# Side-chain swaps in an antibody against a tRNA-guanine(15) transglycosylase PUA domain

The target is the PUA domain of Picrophilus torridus tRNA-guanine(15) transglycosylase: GLRVVVDDESGRFNANGYNVFFKFIKSFDTGIIPGNETLVVSEDDDLYAVGKAAVSGIEMYYYKSGVAVKVHEGVN

The starting antibody Fv, numbered sequentially along each chain: VH: EVQLVESGGGLVQPGGSLRLSCATSGYTDDDYYIHWVRQAPGKGLEWVASIRVESGKTNYNQRFKGRFTISLDKSKRTAYLQMNSLRAEDTAVYYCASNEYDYFDYWGQGTLVTVSS VL: DIQMTQSPSSLSASVGDRVTITCRASQSLSSSMAYLMHWYQQKPGKAPKVLISYVSRLQSGVPSRFSGSGSGTDFTLTISSLQPEDFATYYCQHYDLGPATFGQGTKVEIK

In silico complex, binder last:
Amino acid sequence: GLRVVVDDESGRFNANGYNVFFKFIKSFDTGIIPGNETLVVSEDDDLYAVGKAAVSGIEMYYYKSGVAVKVHEGVN
Amino acid sequence: EVQLVESGGGLVQPGGSLRLSCATSGYTDDDYYIHWVRQAPGKGLEWVASIRVESGKTNYNQRFKGRFTISLDKSKRTAYLQMNSLRAEDTAVYYCASNEYDYFDYWGQGTLVTVSS
Amino acid sequence: DIQMTQSPSSLSASVGDRVTITCRASQSLSSSMAYLMHWYQQKPGKAPKVLISYVSRLQSGVPSRFSGSGSGTDFTLTISSLQPEDFATYYCQHYDLGPATFGQGTKVEIK
């Protein structure tokens, strides 16, 4: 599935159901389009949350603030 | 375009009850929250309660839990605030607000509740 | 359980002045929780409207003279060159998808 990689502090936050913010993204699949089901993962590919991309992968490259993935379920 | 319309405000005696309504329209799905926020004359904003439209999950300001109950008619996308055992200090404009993300993007016009003998 | 304390409660300034409003959290917020800080503007007789989301993100249509910053316990809203239409009360808000907490508000008056 399509992935967004976050740092561990953000990942623990997202695991509780909170949205993924652009500020905390380490990397992402550039093929993402808005509305895609998206996995929020660690650098080691451990799952924190699932959600829907709010923007495209190219937009994730340019944006510095706001929500990147609207989380609908965290693992906790 | 998202719109929120409050109704049900008015004059009520201390100890009385009143039910406010917040009708929402313009959302394309159920993935949002409806909030009640009140503002006493000359005072600041005070969050009262919320309900998630998708799940019906509620949250309350601890200060009002027990007297105020938020509920939802999901088919009408309308939230209600049941206010019981009203006191003079509950006199305020009651706003509904909504959020799709993490901030309150849309607000209604407010409905005035006056609690007076 | 996070309380927000705003200062000043009111201020008066001239057109063109730089105005800074502060909001302090009752406890230090982690990076992720601090990001859930937002600012609202309310004009007399009107509902509030969101001005800045996520500490520093200007909402659509908000003039660039407005800016926000902060972390930990201390957050600020700055108006770089005050205009007559900026007469309003400003509120900070922390919202963690459970309870929402507003600061007490700062009333800005133009001299």

Every structure and effect described here is computed rather than measured.

## Round 1: light-chain S32W/R57L

Problem: Is S32W/R57L likely to hurt the interaction?

Solution: No, predicted binding stays about the same, so the starting design remains the baseline. In CDR-L1, S32 touches target F13, while tryptophan also reaches E9, S10, Y18, F21 and F24. In CDR-L2, leucine largely gives up R57's contact with target S65. The effects may cancel.

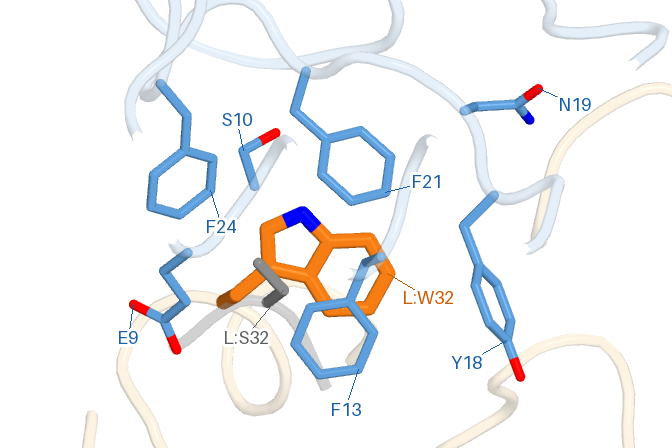
Light-chain S32W near target F13, F21 and F24, with the old side chain gray, the new one orange and target residues blue. Throughout, dashed lines are the polar contacts of just the one model drawn; some don't hold up in repeat predictions, and the text doesn't count them.

## Round 2: heavy-chain E100R

Problem: What is the binding outcome of E100R?

Solution: A predicted reduction. E100, in CDR-H3, makes a backbone hydrogen bond to target K70. The variant cannot be placed reliably, but a positive charge beside that lysine is plausibly repelled.

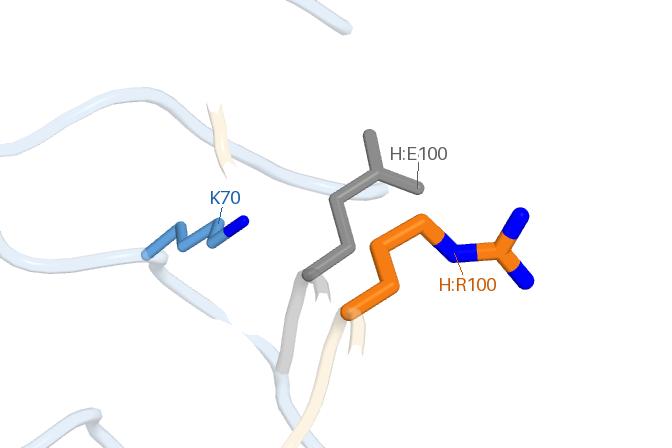
Heavy-chain E100R beside target K70.

## Round 3: light-chain S32P

Problem: Does S32P push affinity up or down?

Solution: Up, in the prediction, and this becomes the baseline. Proline keeps serine's contact with target F13 and adds E9 and F24. Its ring may suit these aromatic neighbors while steadying the loop.

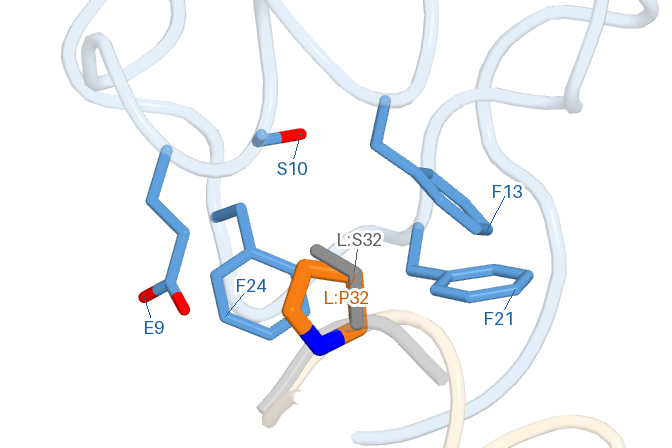
Light-chain S32P near target E9, F13 and F24.

## Round 4: heavy-chain R52F, light-chain S31P

Problem: Which way does binding move with R52F/S31P?

Solution: Sharply downward, as modelled. R52, in CDR-H2, only grazes target H72, and S31, in CDR-L1, brushes target E9 and F24. No trustworthy pose emerges, and such faint contacts do not explain the loss.

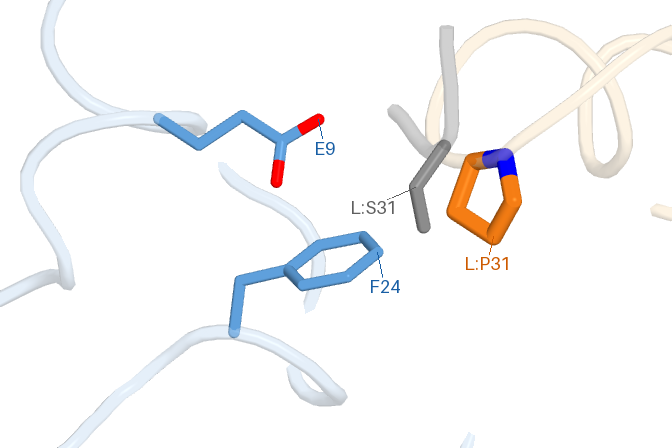
Light-chain S31P near target E9 and F24.

## Round 5: heavy-chain N99S, light-chain Y35M

Problem: Should we expect N99S/Y35M to weaken the interaction?

Solution: No, it is predicted to help, and both swaps join the baseline. CDR-H3 position 99 has no stable target contact before or after. In CDR-L1, methionine keeps tyrosine's packing on target F21 and F24 but drops K23, while light-chain S31 settles against F24. A flexible nonpolar chain may fit these rings better, though either swap could be responsible.

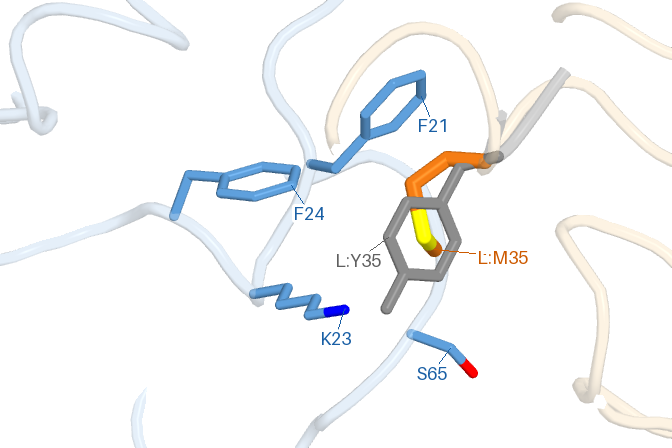
Light-chain Y35M near target F21, K23 and F24.

## Round 6: light-chain Y54R/D96G

Problem: What does Y54R/D96G do to binding?

Solution: It brings a large predicted reduction. Y54, in CDR-L2, lies against target F21, G66 and V67. D96, in CDR-L3, packs against and hydrogen-bonds to target Y18. The variant's pose is uncertain, but putting charge on a nonpolar patch and deleting a contacting side chain could both cost.

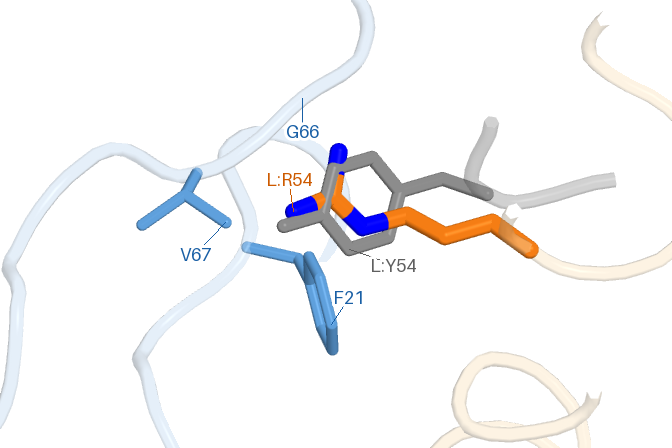
Light-chain Y54R near target F21, G66 and V67.

## Round 7: light-chain S30K/Y54F

Problem: Does S30K/Y54F raise or lower affinity?

Solution: It lowers predicted affinity greatly. S30, in CDR-L1, scarcely meets target E9, and phenylalanine removes only the hydroxyl from Y54. Lysine might seem suited to the nearby glutamate, but there is no dependable pose to show a pairing or explain the drop.

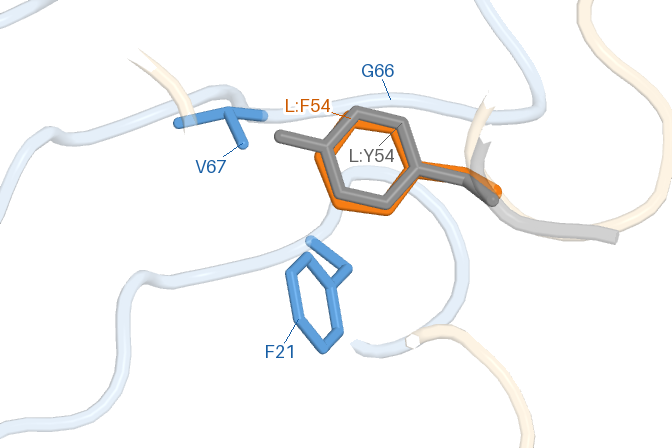
Light-chain Y54F near target F21, G66 and V67.

## Round 8: heavy-chain D102N, light-chain Y54F

Problem: In which direction does D102N/Y54F shift binding?

Solution: Predicted binding deteriorates severely. D102, in CDR-H3, hydrogen-bonds to target N19, and asparagine removes its charge. Again the pose is unresolved. Two steep losses sharing Y54F suggest that the hydroxyl matters, without isolating it.

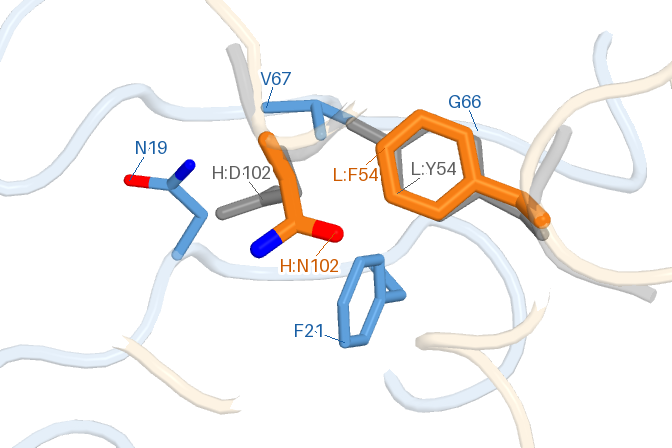
Light-chain Y54F and heavy-chain D102N near target N19, F21, G66 and V67.

## Round 9: light-chain L36G/R57Q

Problem: Is L36G/R57Q likely to harm binding?

Solution: Yes, the predicted harm is large. L36, in CDR-L1, packs against target F13, Y18 and F21. Glycine loses all of that, and light-chain M33 slips off Y18. Glutamine hydrogen-bonds to target S65, where R57 packs in the baseline, but this probably cannot repay the lost hydrophobic contact.

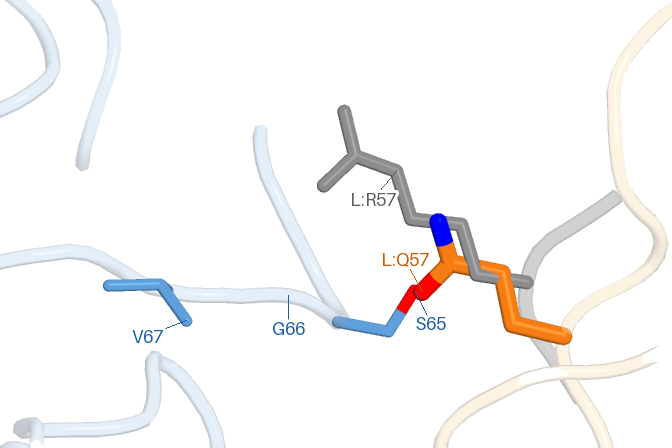
Light-chain R57Q near target S65, G66 and V67.

## Round 10: heavy-chain D102Y, light-chain P32V

Problem: What outcome follows from D102Y/P32V?

Solution: A steep reduction in predicted binding, with no reliable pose. Tyrosine replaces the small acid bonded to target N19, and valine replaces the ring resting on target E9, F13 and F24. Crowding or a looser loop could be responsible.

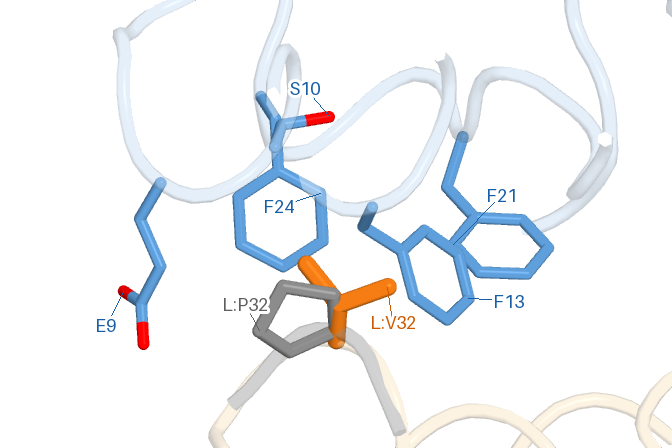
Light-chain P32V, laid onto the earlier design's pose, near target E9, F13 and F24.

## Round 11: light-chain S31I

Problem: Does S31I send affinity up or down?

Solution: Far down, by prediction. Serine and isoleucine both touch target F24, so the contacts offer no explanation. Together with the S31P pair, this hints that the loop prefers a small, unbranched residue here.

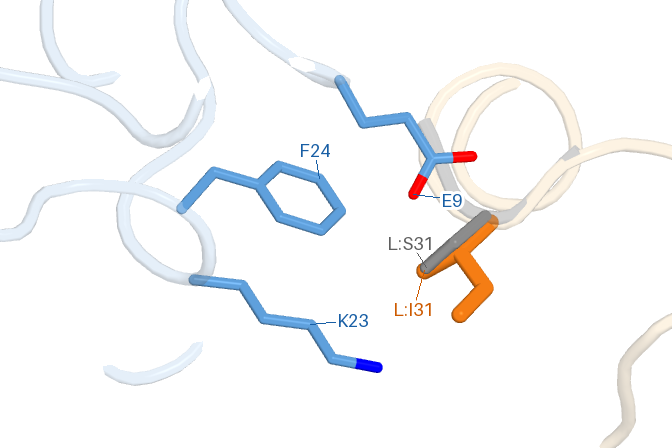
Light-chain S31I near target E9, K23 and F24.

## Round 12: light-chain D96W

Problem: Which way does D96W move binding?

Solution: Downward, as computed. Like aspartate, tryptophan packs against and hydrogen-bonds to target Y18. The bigger ring finds no new partner, and aspartate's size or charge may simply suit this spot better.

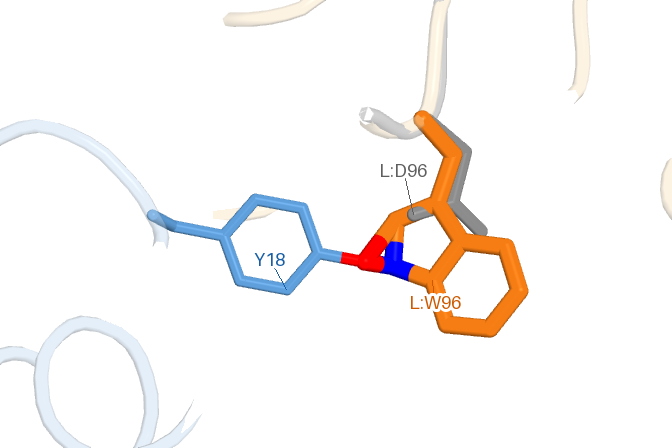
Light-chain D96W beside target Y18.

## Round 13: light-chain S31T/Y54W

Problem: Would S31T/Y54W hurt the interaction?

Solution: Yes, it is predicted to. Threonine still meets target F24, and tryptophan still covers target F21, G66 and V67. However, heavy-chain D31 in CDR-H1 loses packing on target K70, and light-chain R57 loses it on S65. The added bulk may nudge the antibody out of position.

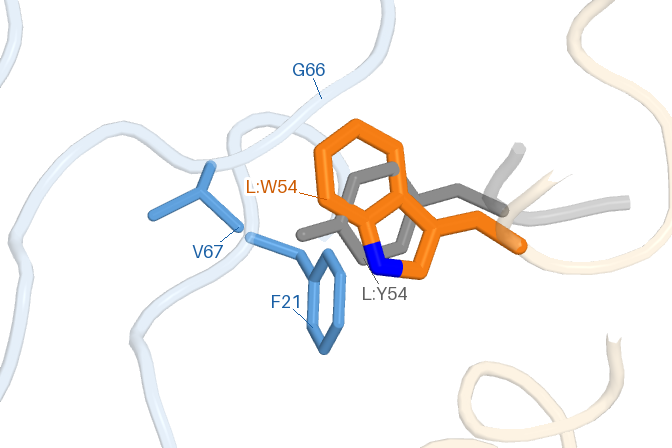
Light-chain Y54W near target F21, G66 and V67.

## Round 14: light-chain D96F/L97I

Problem: What is the effect of D96F/L97I on binding?

Solution: A large predicted reduction. In CDR-L3, isoleucine keeps leucine's contacts with target G17 and Y18. Phenylalanine packs on Y18 but loses aspartate's hydrogen bond. That may contribute, though D96W keeps the bond and also falls short.

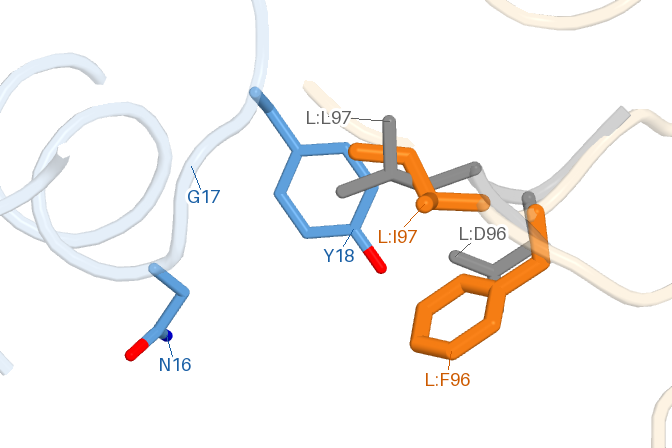
Light-chain D96F/L97I near target N16, G17 and Y18.

## Round 15: heavy-chain E100D/D102G

Problem: Does E100D/D102G move affinity up or down?

Solution: Strongly down, in the model. Aspartate keeps E100's backbone hydrogen bond to target K70 and adds a salt bridge, while light-chain R57 gains contacts with target Y63 and S65. But glycine forfeits D102's bond to target N19, and light-chain P32 leaves target F24. These losses apparently outweigh the gains.

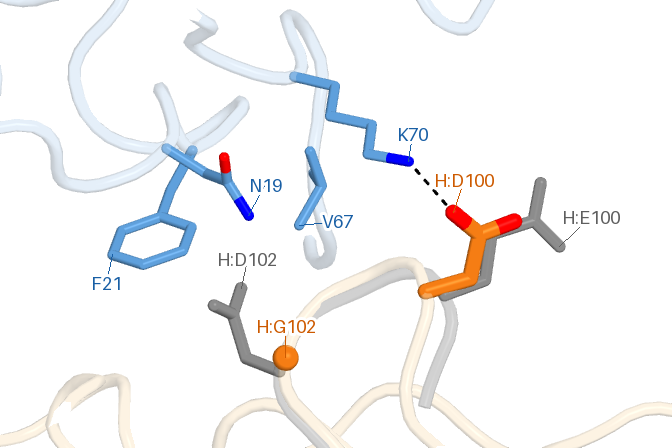
Heavy-chain E100D/D102G near target N19 and K70.

## Round 16: light-chain P32H/P99R

Problem: In which direction does P32H/P99R take binding?

Solution: Upward: predicted binding improves, and both swaps enter the baseline. Histidine retains proline's contacts with target F13 and F24, trading E9 for S10 and F21. Heavy-chain E100 gains a salt bridge to target K70, and light-chain R57 a hydrogen bond to the S65 backbone. Histidine's ring plausibly suits the aromatic cluster. CDR-L3 position 99 makes no lasting target contact either way, but could act indirectly.

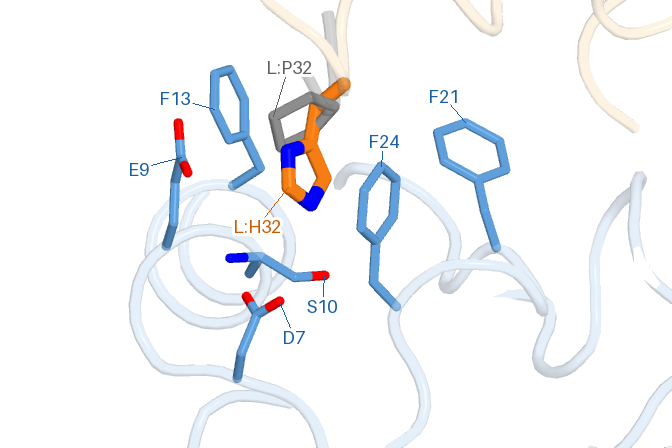
Light-chain P32H near target S10, F13, F21 and F24.

## Round 17: heavy-chain D29Q, light-chain M35V

Problem: Is D29Q/M35V likely to weaken binding?

Solution: Yes, predicted binding falls, and the baseline stands. In CDR-H1, D29 grazes target K52, while glutamine grazes K70. Valine keeps methionine's contacts with target F21 and F24, but light-chain L36 loses target Y18. The shorter, branched side chain may disturb the loop, or the lost negative charge may matter.

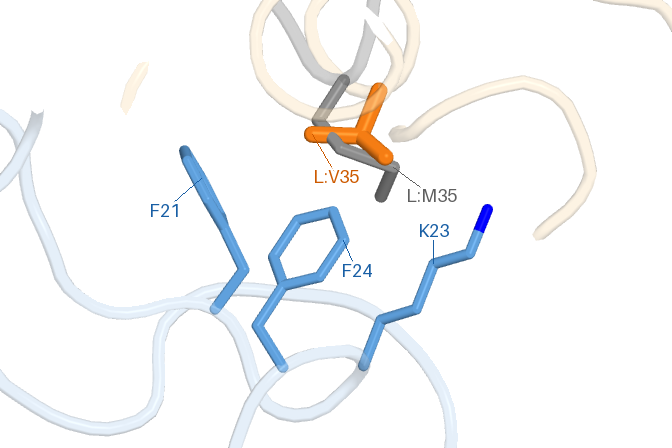
Light-chain M35V near target F21, K23 and F24.

## The final design

The best design carries heavy-chain N99S and light-chain S32H/Y35M/P99R: VH: EVQLVESGGGLVQPGGSLRLSCATSGYTDDDYYIHWVRQAPGKGLEWVASIRVESGKTNYNQRFKGRFTISLDKSKRTAYLQMNSLRAEDTAVYYCASSEYDYFDYWGQGTLVTVSS VL: DIQMTQSPSSLSASVGDRVTITCRASQSLSSHMAMLMHWYQQKPGKAPKVLISYVSRLQSGVPSRFSGSGSGTDFTLTISSLQPEDFATYYCQHYDLGRATFGQGTKVEIK

Its predicted binding is far better than at the start, and the modelled interface is moderately confident.

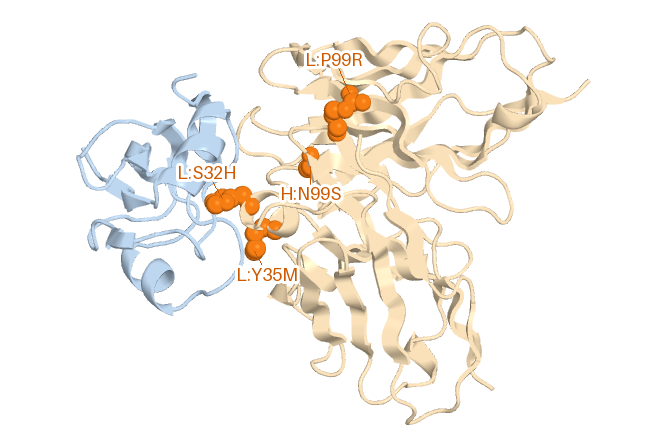
The final complex, with the target pale blue, the binder pale orange and the changed side chains as orange spheres.

## What this target wants

The predictions favor covering the target's aromatic cluster of F13, Y18, F21 and F24 with CDR-L1. On the light chain, that means a compact ring at 32, a small serine at 31, and nonpolar chains such as M33, M35 and L36. They also favor keeping light-chain Y54 against target F21, G66 and V67, R57 beside target S65, and D96 and L97 at target Y18.

On the heavy chain, the favored arrangement places acidic D31 and E100 at target K70, Y101 against V67 and K70, and D102 within hydrogen-bonding reach of N19.

The predictions argue against positive charge at heavy-chain 100, extra bulk at light-chain 31 or 96, and glycine in place of contacting side chains. Every replacement of light-chain Y54 or heavy-chain D102 also fares worse, though each comes with a second swap, so the case for those two residues is less direct.